# Designing a minibinder against RlpA

A site that mixes exposed nonpolar groups with charged side chains and open loop backbone poses a chemical problem: a binder has to shield the greasy parts from water without leaving polar groups buried and unpaired. The target here is the probable endolytic peptidoglycan transglycosylase RlpA from Myxococcota, possibly a single domain of it, and the binder is a helical miniprotein of 90 residues.

Target sequence: MSQRARASRAILALLLAIAACSSPAKPPTKKPPPKAWSGTQTGLATWYGGKHHGGPTASGERFDKRALTAAHRTLKMQTRVRVTNKKNGRSVIVRINDRGPFGNAKRIIDVSEKAAEVLDMIEAGVVPVTVEIIK

Starting binder sequence: MTMEELAYAIRGALSEESQEAVFYVLAAIMESEEEALEQFEALVEYARKSPEKEKLRAALEELKKLIIEKYGEKLKEKLEEFMKRLEEEQ

A model of the two together, with the target as the first chain:
Amino acid sequence: MSQRARASRAILALLLAIAACSSPAKPPTKKPPPKAWSGTQTGLATWYGGKHHGGPTASGERFDKRALTAAHRTLKMQTRVRVTNKKNGRSVIVRINDRGPFGNAKRIIDVSEKAAEVLDMIEAGVVPVTVEIIK
Amino acid sequence: MTMEELAYAIRGALSEESQEAVFYVLAAIMESEEEALEQFEALVEYARKSPEKEKLRAALEELKKLIIEKYGEKLKEKLEEFMKRLEEEQ
């Protein structure tokens, strides 16, 4: 039996019983993205599978596969971006409401199922994109 | 656990403020060894004063494993040194 496979929300929750000091501190802040990408980033996009629908997001919203939303590692929550599929030129504006992806550094954004439909990327699964911040 | 598994687990277990702190470390791990170490140390300092200290300790243990897996065993002693700051403040 893999003890590592049991390292989940349950393990984190079990440690709750050891109450800590109640004085909150400010979380560390990520340095702003380097100005080198100037609000435009190039990399790979993927999309959320349907199994995530209704689950929690890092913004506190529930994931809605029919909303035009996306996950990004560092952009401020609620930032609006234009995602352009470099293979076909299609684009969509999405709102960042979650964190990720964390599996592959070349993947820079995970879009909702609805956004993936607009980008015509459902069957491809992974496509090269540009991500541009909308003012 | 993997980075994706940890990222999923913390969404339901930590306050939004603490979740963001952990997500910053995860993002830093994706960027570089130097950023990973800087943000890990910062998260330790945040956790020392947090009402969620024990949950953050558990997350820090997983983050330490992930940093070592990605950047090598050479970082183990430094990360453990950072972790000791959690223990020494009690």

All structures here, and all gains, losses and ties, are estimated by computation rather than measured.

At the start, the binder's first two helices surround target F102 with M3, E4, A7, F23, L26 and M30. Binder R11 forms a salt bridge with target D98, and binder E20 forms one with target R99. Each design is built from the working design, the best one so far, and is compared with it.

## 1. M3F and E69Y

With M3F and E69Y, computed binding goes down. In helix 1, binder M3 lies against target F102, and the larger, stiffer phenylalanine reaches G103 as well. The binder shifts, however: its E4 loses a hydrogen bond to the backbone of target G103, and its M30 leaves target N104 and A105.

The ring may crowd this loop, though E69Y, which has no lasting contact before or after, could also contribute. Neither change is kept.

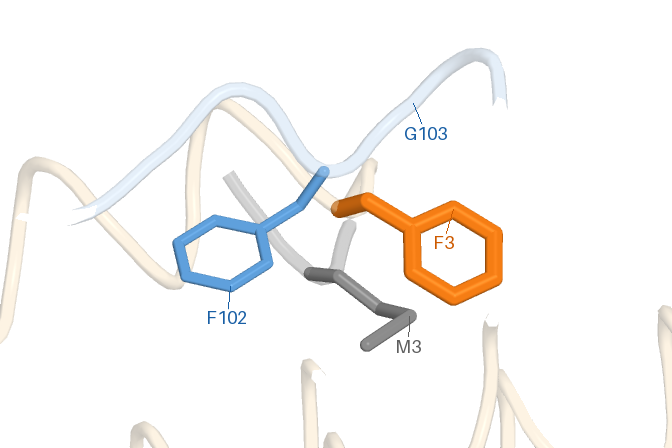
M3F beside target F102 and G103, with the old side chain in gray, the new one in orange and target residues in blue. Here and below, any dashes link polar atoms that lie close in one sampled model; a bond that most other predictions lack is treated as absent in the text.

## 2. A42V and A58V

The binder changes A42V and A58V leave predicted binding about the same. Valine at 42 in helix 3 only grazes target K31, while valine at 58 in helix 4 rests on target L15 just as alanine does. The added bulk finds little new surface, and the starting sequence remains the working design.

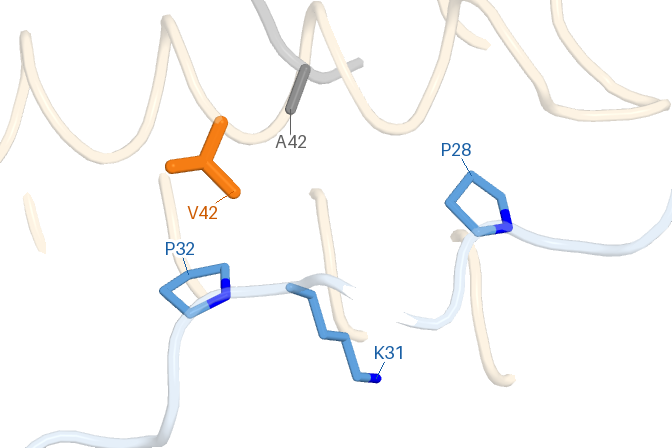
A42V with target P28, K31 and P32.

## 3. E4I, R11F and A42S

The design with E4I, R11F and A42S is expected to be a much weaker binder. It cannot be placed reliably on the target, so only the old contacts are informative. Binder E4 hydrogen-bonds to the backbone of target F102 and G103. Binder R11, in the loop after helix 1, lies on target P56 and T57, pairs with D98 and bonds to the R99 backbone.

Isoleucine and phenylalanine side chains can make none of these polar links, a plausible cause of the drop. Binder A42 has no stable contact to lose, but the three effects cannot be separated. All are discarded.

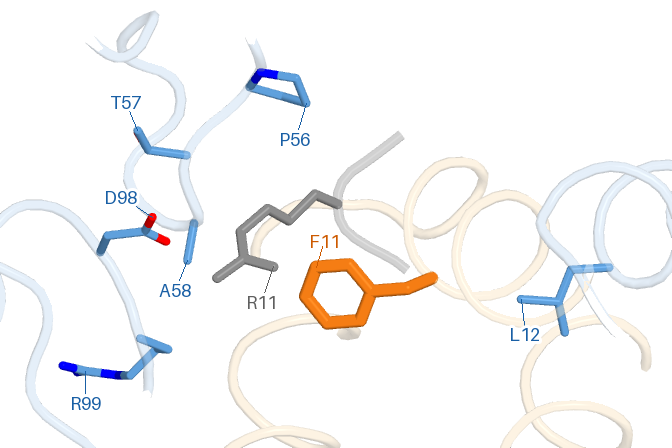
R11F, laid onto the earlier design's pose, with target P56, T57, A58, D98 and R99.

## 4. Q19M

Q19M scores about level with the working design. Binder Q19 in helix 2 just brushes target A58, and methionine settles more fully against it as the pose moves. Trading an amide for this small nonpolar contact seems to bring no net benefit, so glutamine stays.

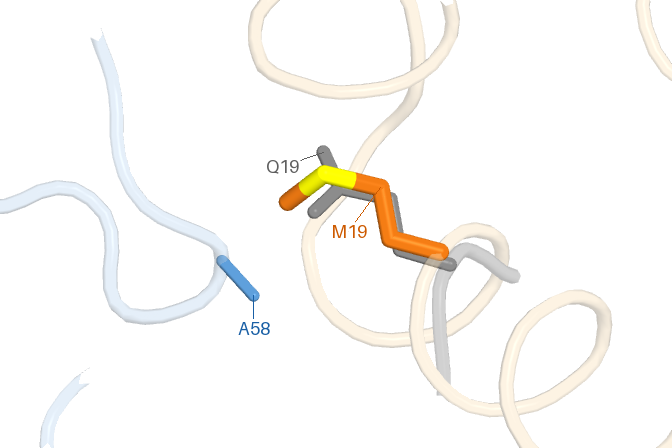
Q19M next to target A58.

## 5. Q39R

Computed binding is essentially unchanged by Q39R. The pose moves, but neither glutamine nor arginine at this helix 3 position holds a contact with the target. The nearby target stretch is rich in proline and lysine and offers a positive charge no obvious partner. The change is dropped.

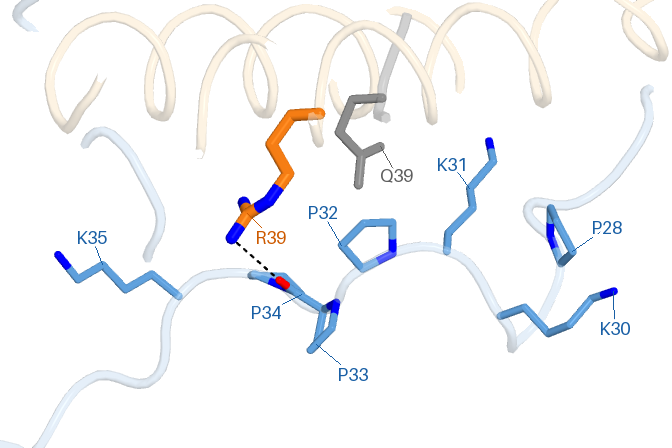
Q39R with target P28 and the stretch from K30 to K35.

## 6. M30V

M30V is predicted to improve binding. At this helix 2 position, valine touches the same target residues as methionine: R73, F102, N104 and A105. The differences appear elsewhere. Binder Q19 gains a hydrogen bond to the backbone of target A58 and binder E31 gains a salt bridge with target R73, while binder E4 stops packing against target G103.

A compact, branched side chain may fill the spot while letting helix 2 seat its polar groups better. As the only change, M30V earns the credit, and it enters the working design.

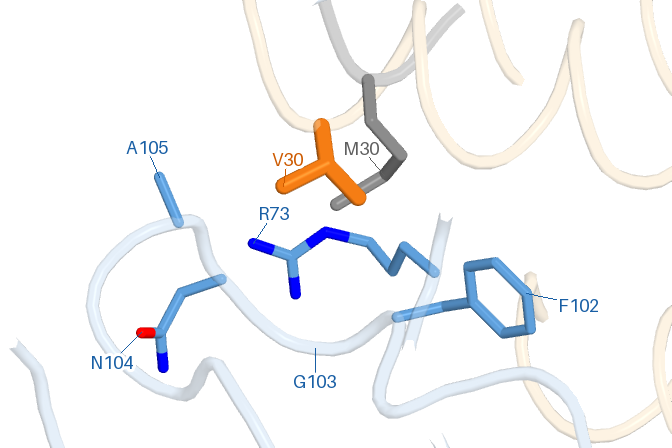
M30V among target R73, F102, G103, N104 and A105.

## 7. P51G and E77P

Together, P51G and E77P are predicted to impair binding. Binder P51, in a loop, has no lasting target contact, and glycine there only skims target S22 and P24. Binder position 77 in helix 5 stays out of contact.

The contacts do not explain the loss. Glycine may loosen the loop, and proline, lacking a backbone NH, may disrupt the helix. Neither is carried forward.

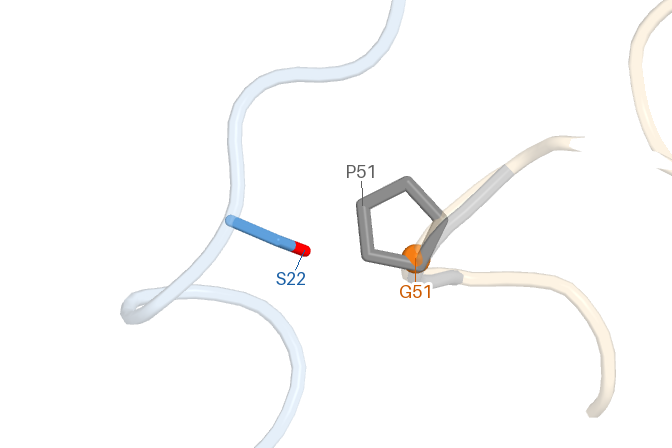
P51G near target S22, with the old binder laid onto the new pose.

## 8. L6F, E16Q and E69K

With L6F, E16Q and E69K, computed binding goes up. Binder E16 in helix 2 has no steady partner, whereas Q16, in a shifted pose, hydrogen-bonds to the backbone of target A58 and S59. Glutamine's amide can donate hydrogen bonds to backbone carbonyls, which a charged glutamate cannot.

E16Q is thus the most visible explanation, but it is not tested alone. Binder positions 6 and 69 hold no target contact in either form and could still act through helix packing or overall charge. All three changes join the working design.

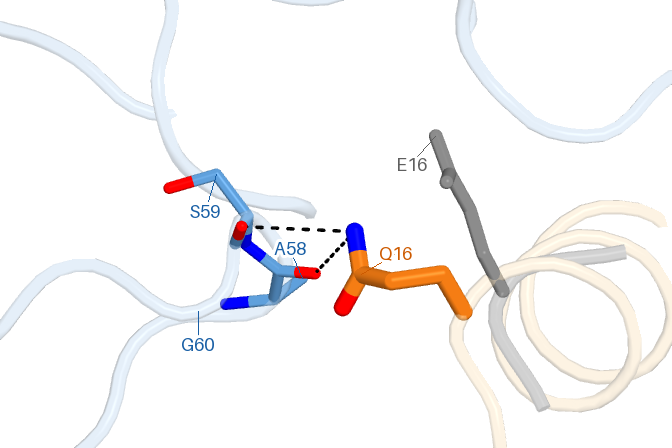
E16Q alongside target A58, S59 and G60.

## 9. E4R

E4R is expected neither to help nor to hurt. Binder E4 lies on target F102 and bonds to the backbone of F102 and G103, and arginine gives this up for a glancing touch on target H52. As the pose moves, binder Q39 meets target K30, binder Q16 loses its bond to target S59, and binder E31 loses a salt bridge with target K35.

The glutamate's bonds therefore look dispensable, at least when the interface can rearrange. The working design retains E4.

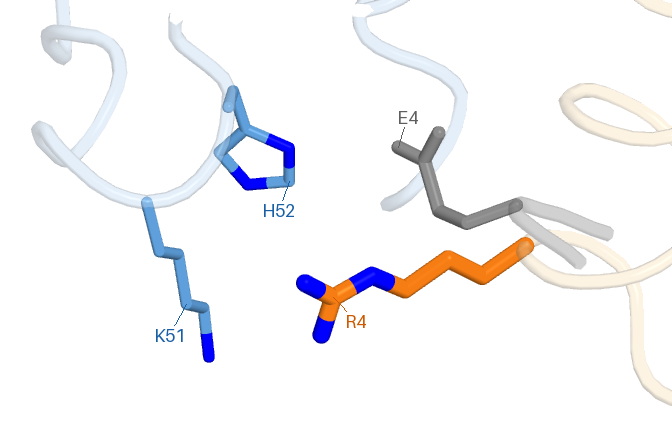
E4R near target K51 and H52, with the old binder laid onto the new pose.

## 10. E31M

The E31M design scores on a par with the working design. In helix 2, binder E31 pairs with target K35, while methionine leans on target A105 instead. The binder moves, and its Q16 loses the bond to target S59. The new nonpolar contact may roughly offset the polar losses, and the change is not adopted.

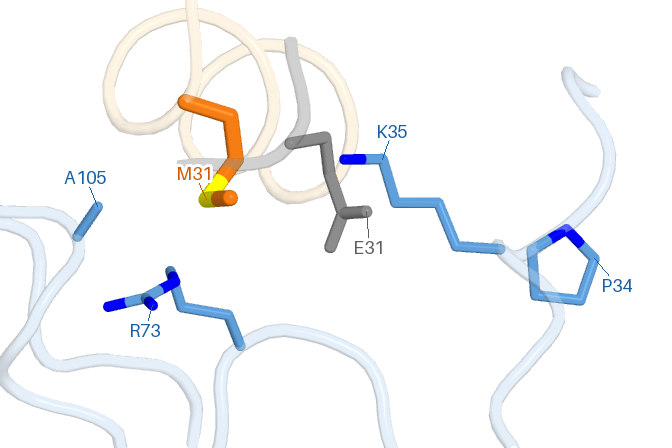
E31M with target P34, K35, R73 and A105.

## 11. V30Y

Computed binding goes down sharply with V30Y. Tyrosine keeps valine's contacts with target R73, F102, N104 and A105 and even adds hydrogen bonds to the backbone of F102 and G103, so the contacts alone do not account for the result.

The pose shifts, and size is a likely reason. Valine ranks above both the longer methionine and the bulky tyrosine, which suggests limited room at this position. Extra hydrogen bonds need not compensate for a poor fit. Binder V30 stays.

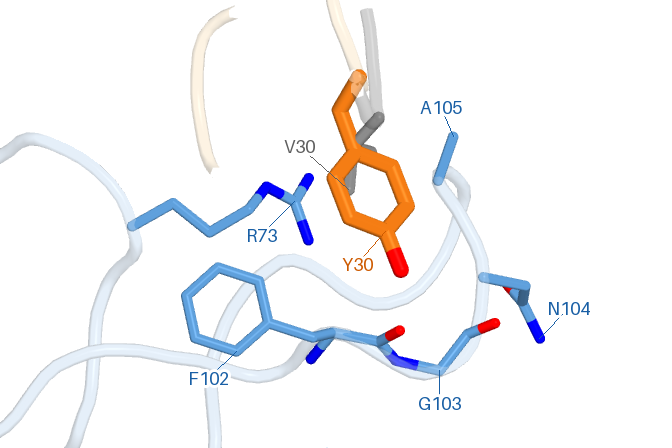
V30Y among target R73 and the loop from F102 to A105.

## 12. A7G and Y24R

The design with A7G and Y24R is expected to be a stronger binder. In helix 1, glycine gives up alanine's contact with target F102. In helix 2, binder Y24 lightly touches target R73, T74 and R99, whereas R24 sits close to target K31, a like charge.

Neither local effect looks favorable, so the gain is hard to explain. The pose does move, and binder R11 now also lies against target A58. Removing a methyl group or an aromatic ring may let the binder settle better, but neither change can be singled out. Both enter the working design.

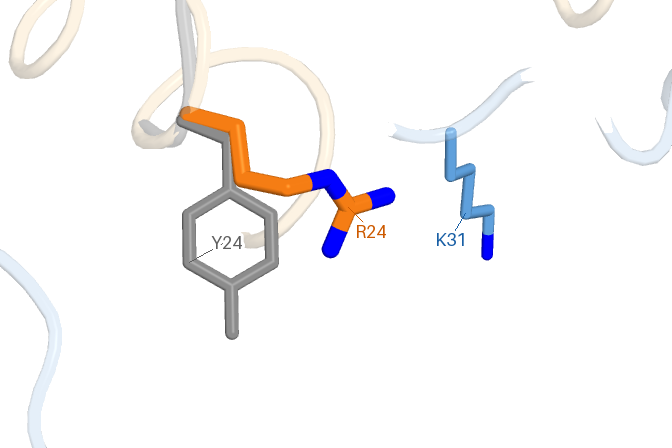
Y24R near target K31, with the old binder laid onto the new pose.

## 13. E41T and Q90R

E41T and Q90R make little difference to predicted binding. Threonine in helix 3 removes the salt bridge from binder E41 to target K30, and the binder's last residue stays free of the target. Meanwhile binder E35 pairs with target K35, binder E17 meets target P28, and binder R11 slips off target A58.

One acid–lysine pair may be standing in for another. The working design is unchanged.

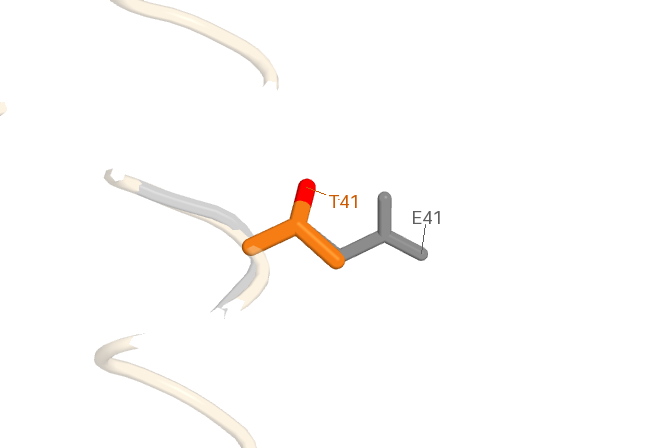
E41T, with the old binder laid onto the new pose and no target residue close enough to draw.

## 14. F23L, K49E and E54N

The combination of F23L, K49E and E54N scores below the working design. Binder F23 in helix 2 spans target A58, R99 and F102, and the smaller leucine no longer reaches A58. In the shifted pose, binder E49 packs and pairs with target K26, where K49 only grazes target A25, and binder E35 pairs with target K35. Binder position 54 makes no lasting contact either way.

Losing a ring that links two target loops may outweigh the new salt bridges, although F23L is not isolated. None of the changes is kept.

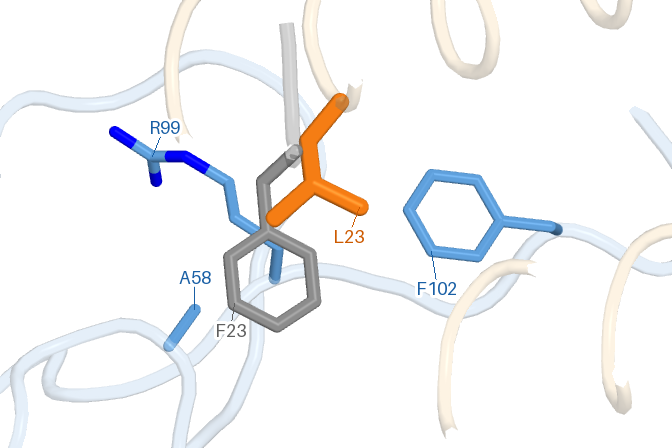
F23L with target A58, R99 and F102.

## 15. E4Y, L26K and E35Q

E4Y, L26K and E35Q together are expected to hurt binding severely. Binder Y4 lies on target H52, abandoning the glutamate's contacts with target P101, F102 and G103. Binder K26 in helix 2 still touches target F102, but brings a charge where leucine offers only hydrocarbon. Binder position 35 has no stable contact before or after. The pose moves, binder M3 leaves target F102, and binder Q16 and Q19 lose their bonds to target A58.

Since E4R gives up the same backbone bonds at little cost, a partly buried lysine is a reasonable suspect, though the tyrosine may share the blame. All three are rejected.

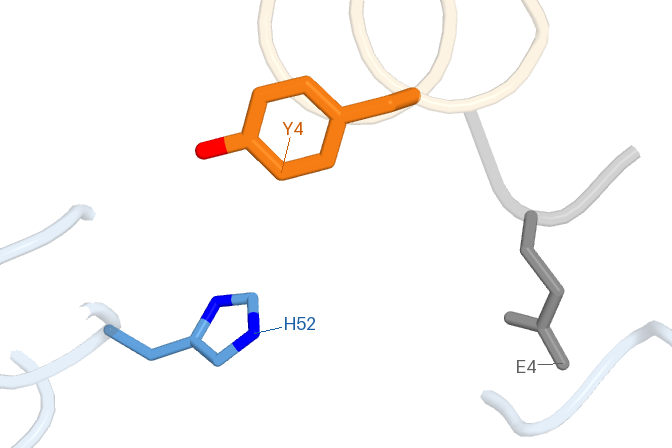
E4Y beside target H52, with the old binder laid onto the new pose.

## 16. R11K, R57K and E88D

Predicted binding holds steady with R11K, R57K and E88D. Despite a shift in pose, binder K11 still lies along target P56, T57 and A58 and pairs with D98. It also packs against D98, but lacks arginine's bond to the target R99 backbone. Binder positions 57 and 88 remain out of contact.

A long, positively charged side chain appears sufficient at 11, which also fits the drop in the design containing R11F. The changes are not carried forward.

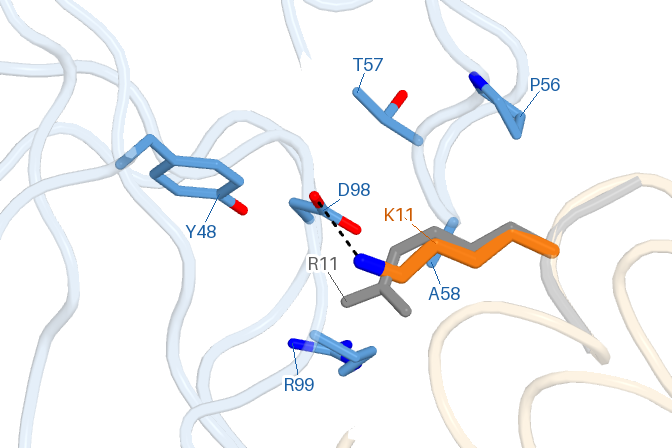
R11K with target P56, T57, A58, D98 and R99, the old binder laid onto the new pose.

## 17. E38R, E89D and Q90I

The design with E38R, E89D and Q90I roughly ties with the working design. Binder E38 in helix 3 just skims target K30 and P32, and arginine holds no contact there. The binder's last two residues remain unengaged. Binder E31 loses its salt bridges with target K35 and R73, again suggesting that they contribute modestly. The working design stands.

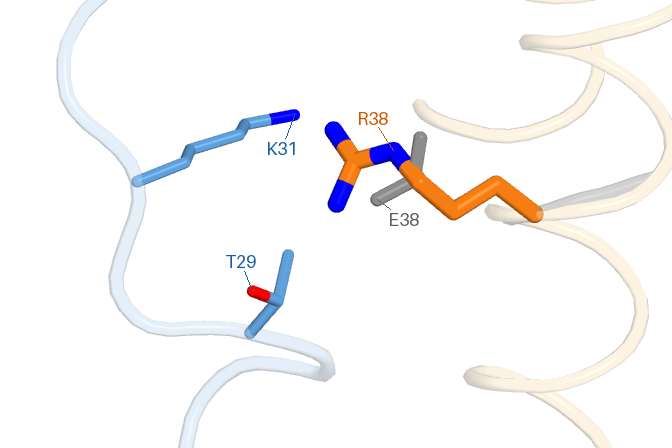
E38R near target T29 and K31, with the old binder laid onto the new pose.

## The final design

The best overall is design 12, which carries L6F, A7G, E16Q, Y24R, M30V and E69K. It is predicted to bind far better than the start, and its interface is modelled with confidence.

Final binder sequence: MTMEEFGYAIRGALSQESQEAVFRVLAAIVESEEEALEQFEALVEYARKSPEKEKLRAALEELKKLIIKKYGEKLKEKLEEFMKRLEEEQ

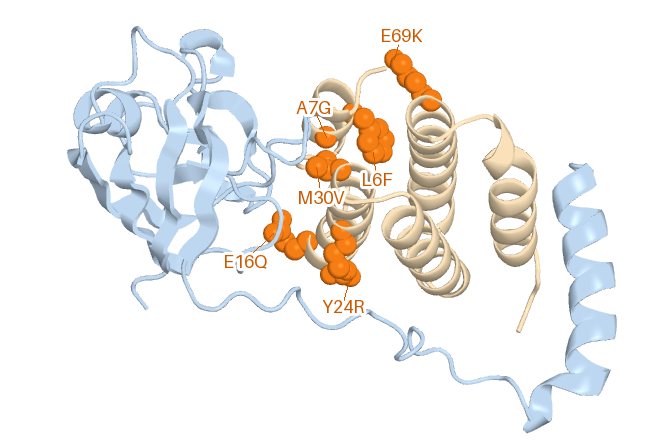
The whole final complex, with the target in pale blue, the binder in pale orange and side chains that differ from the start as orange spheres.

## What this target wants from a binder

The predictions favor a nonpolar cradle for target F102, formed by binder M3, F23, L26 and V30. The clearest preference is for compact valine at 30. Designs with several changes suggest, less firmly, keeping methionine at 3, an aromatic ring at 23 and an uncharged hydrophobic residue at 26.

Beside this cradle, they favor a long cation at binder position 11 to pair with target D98, and a glutamine at 16 to reach the backbone of target A58. Binder E20 pairs with target R99 in both the starting and final designs but is never varied. Binder G7 and R24 are favored as a pair, for unclear reasons. There is more freedom at binder positions 19, 31 and 41, and salt bridges to the target's lysine-rich stretch seem to add little.

The predictions argue against bulk at position 30, a charge inside the cradle, replacing both E4 and R11 with hydrophobic residues, and changes likely to unsettle the binder's fold, such as proline within a helix.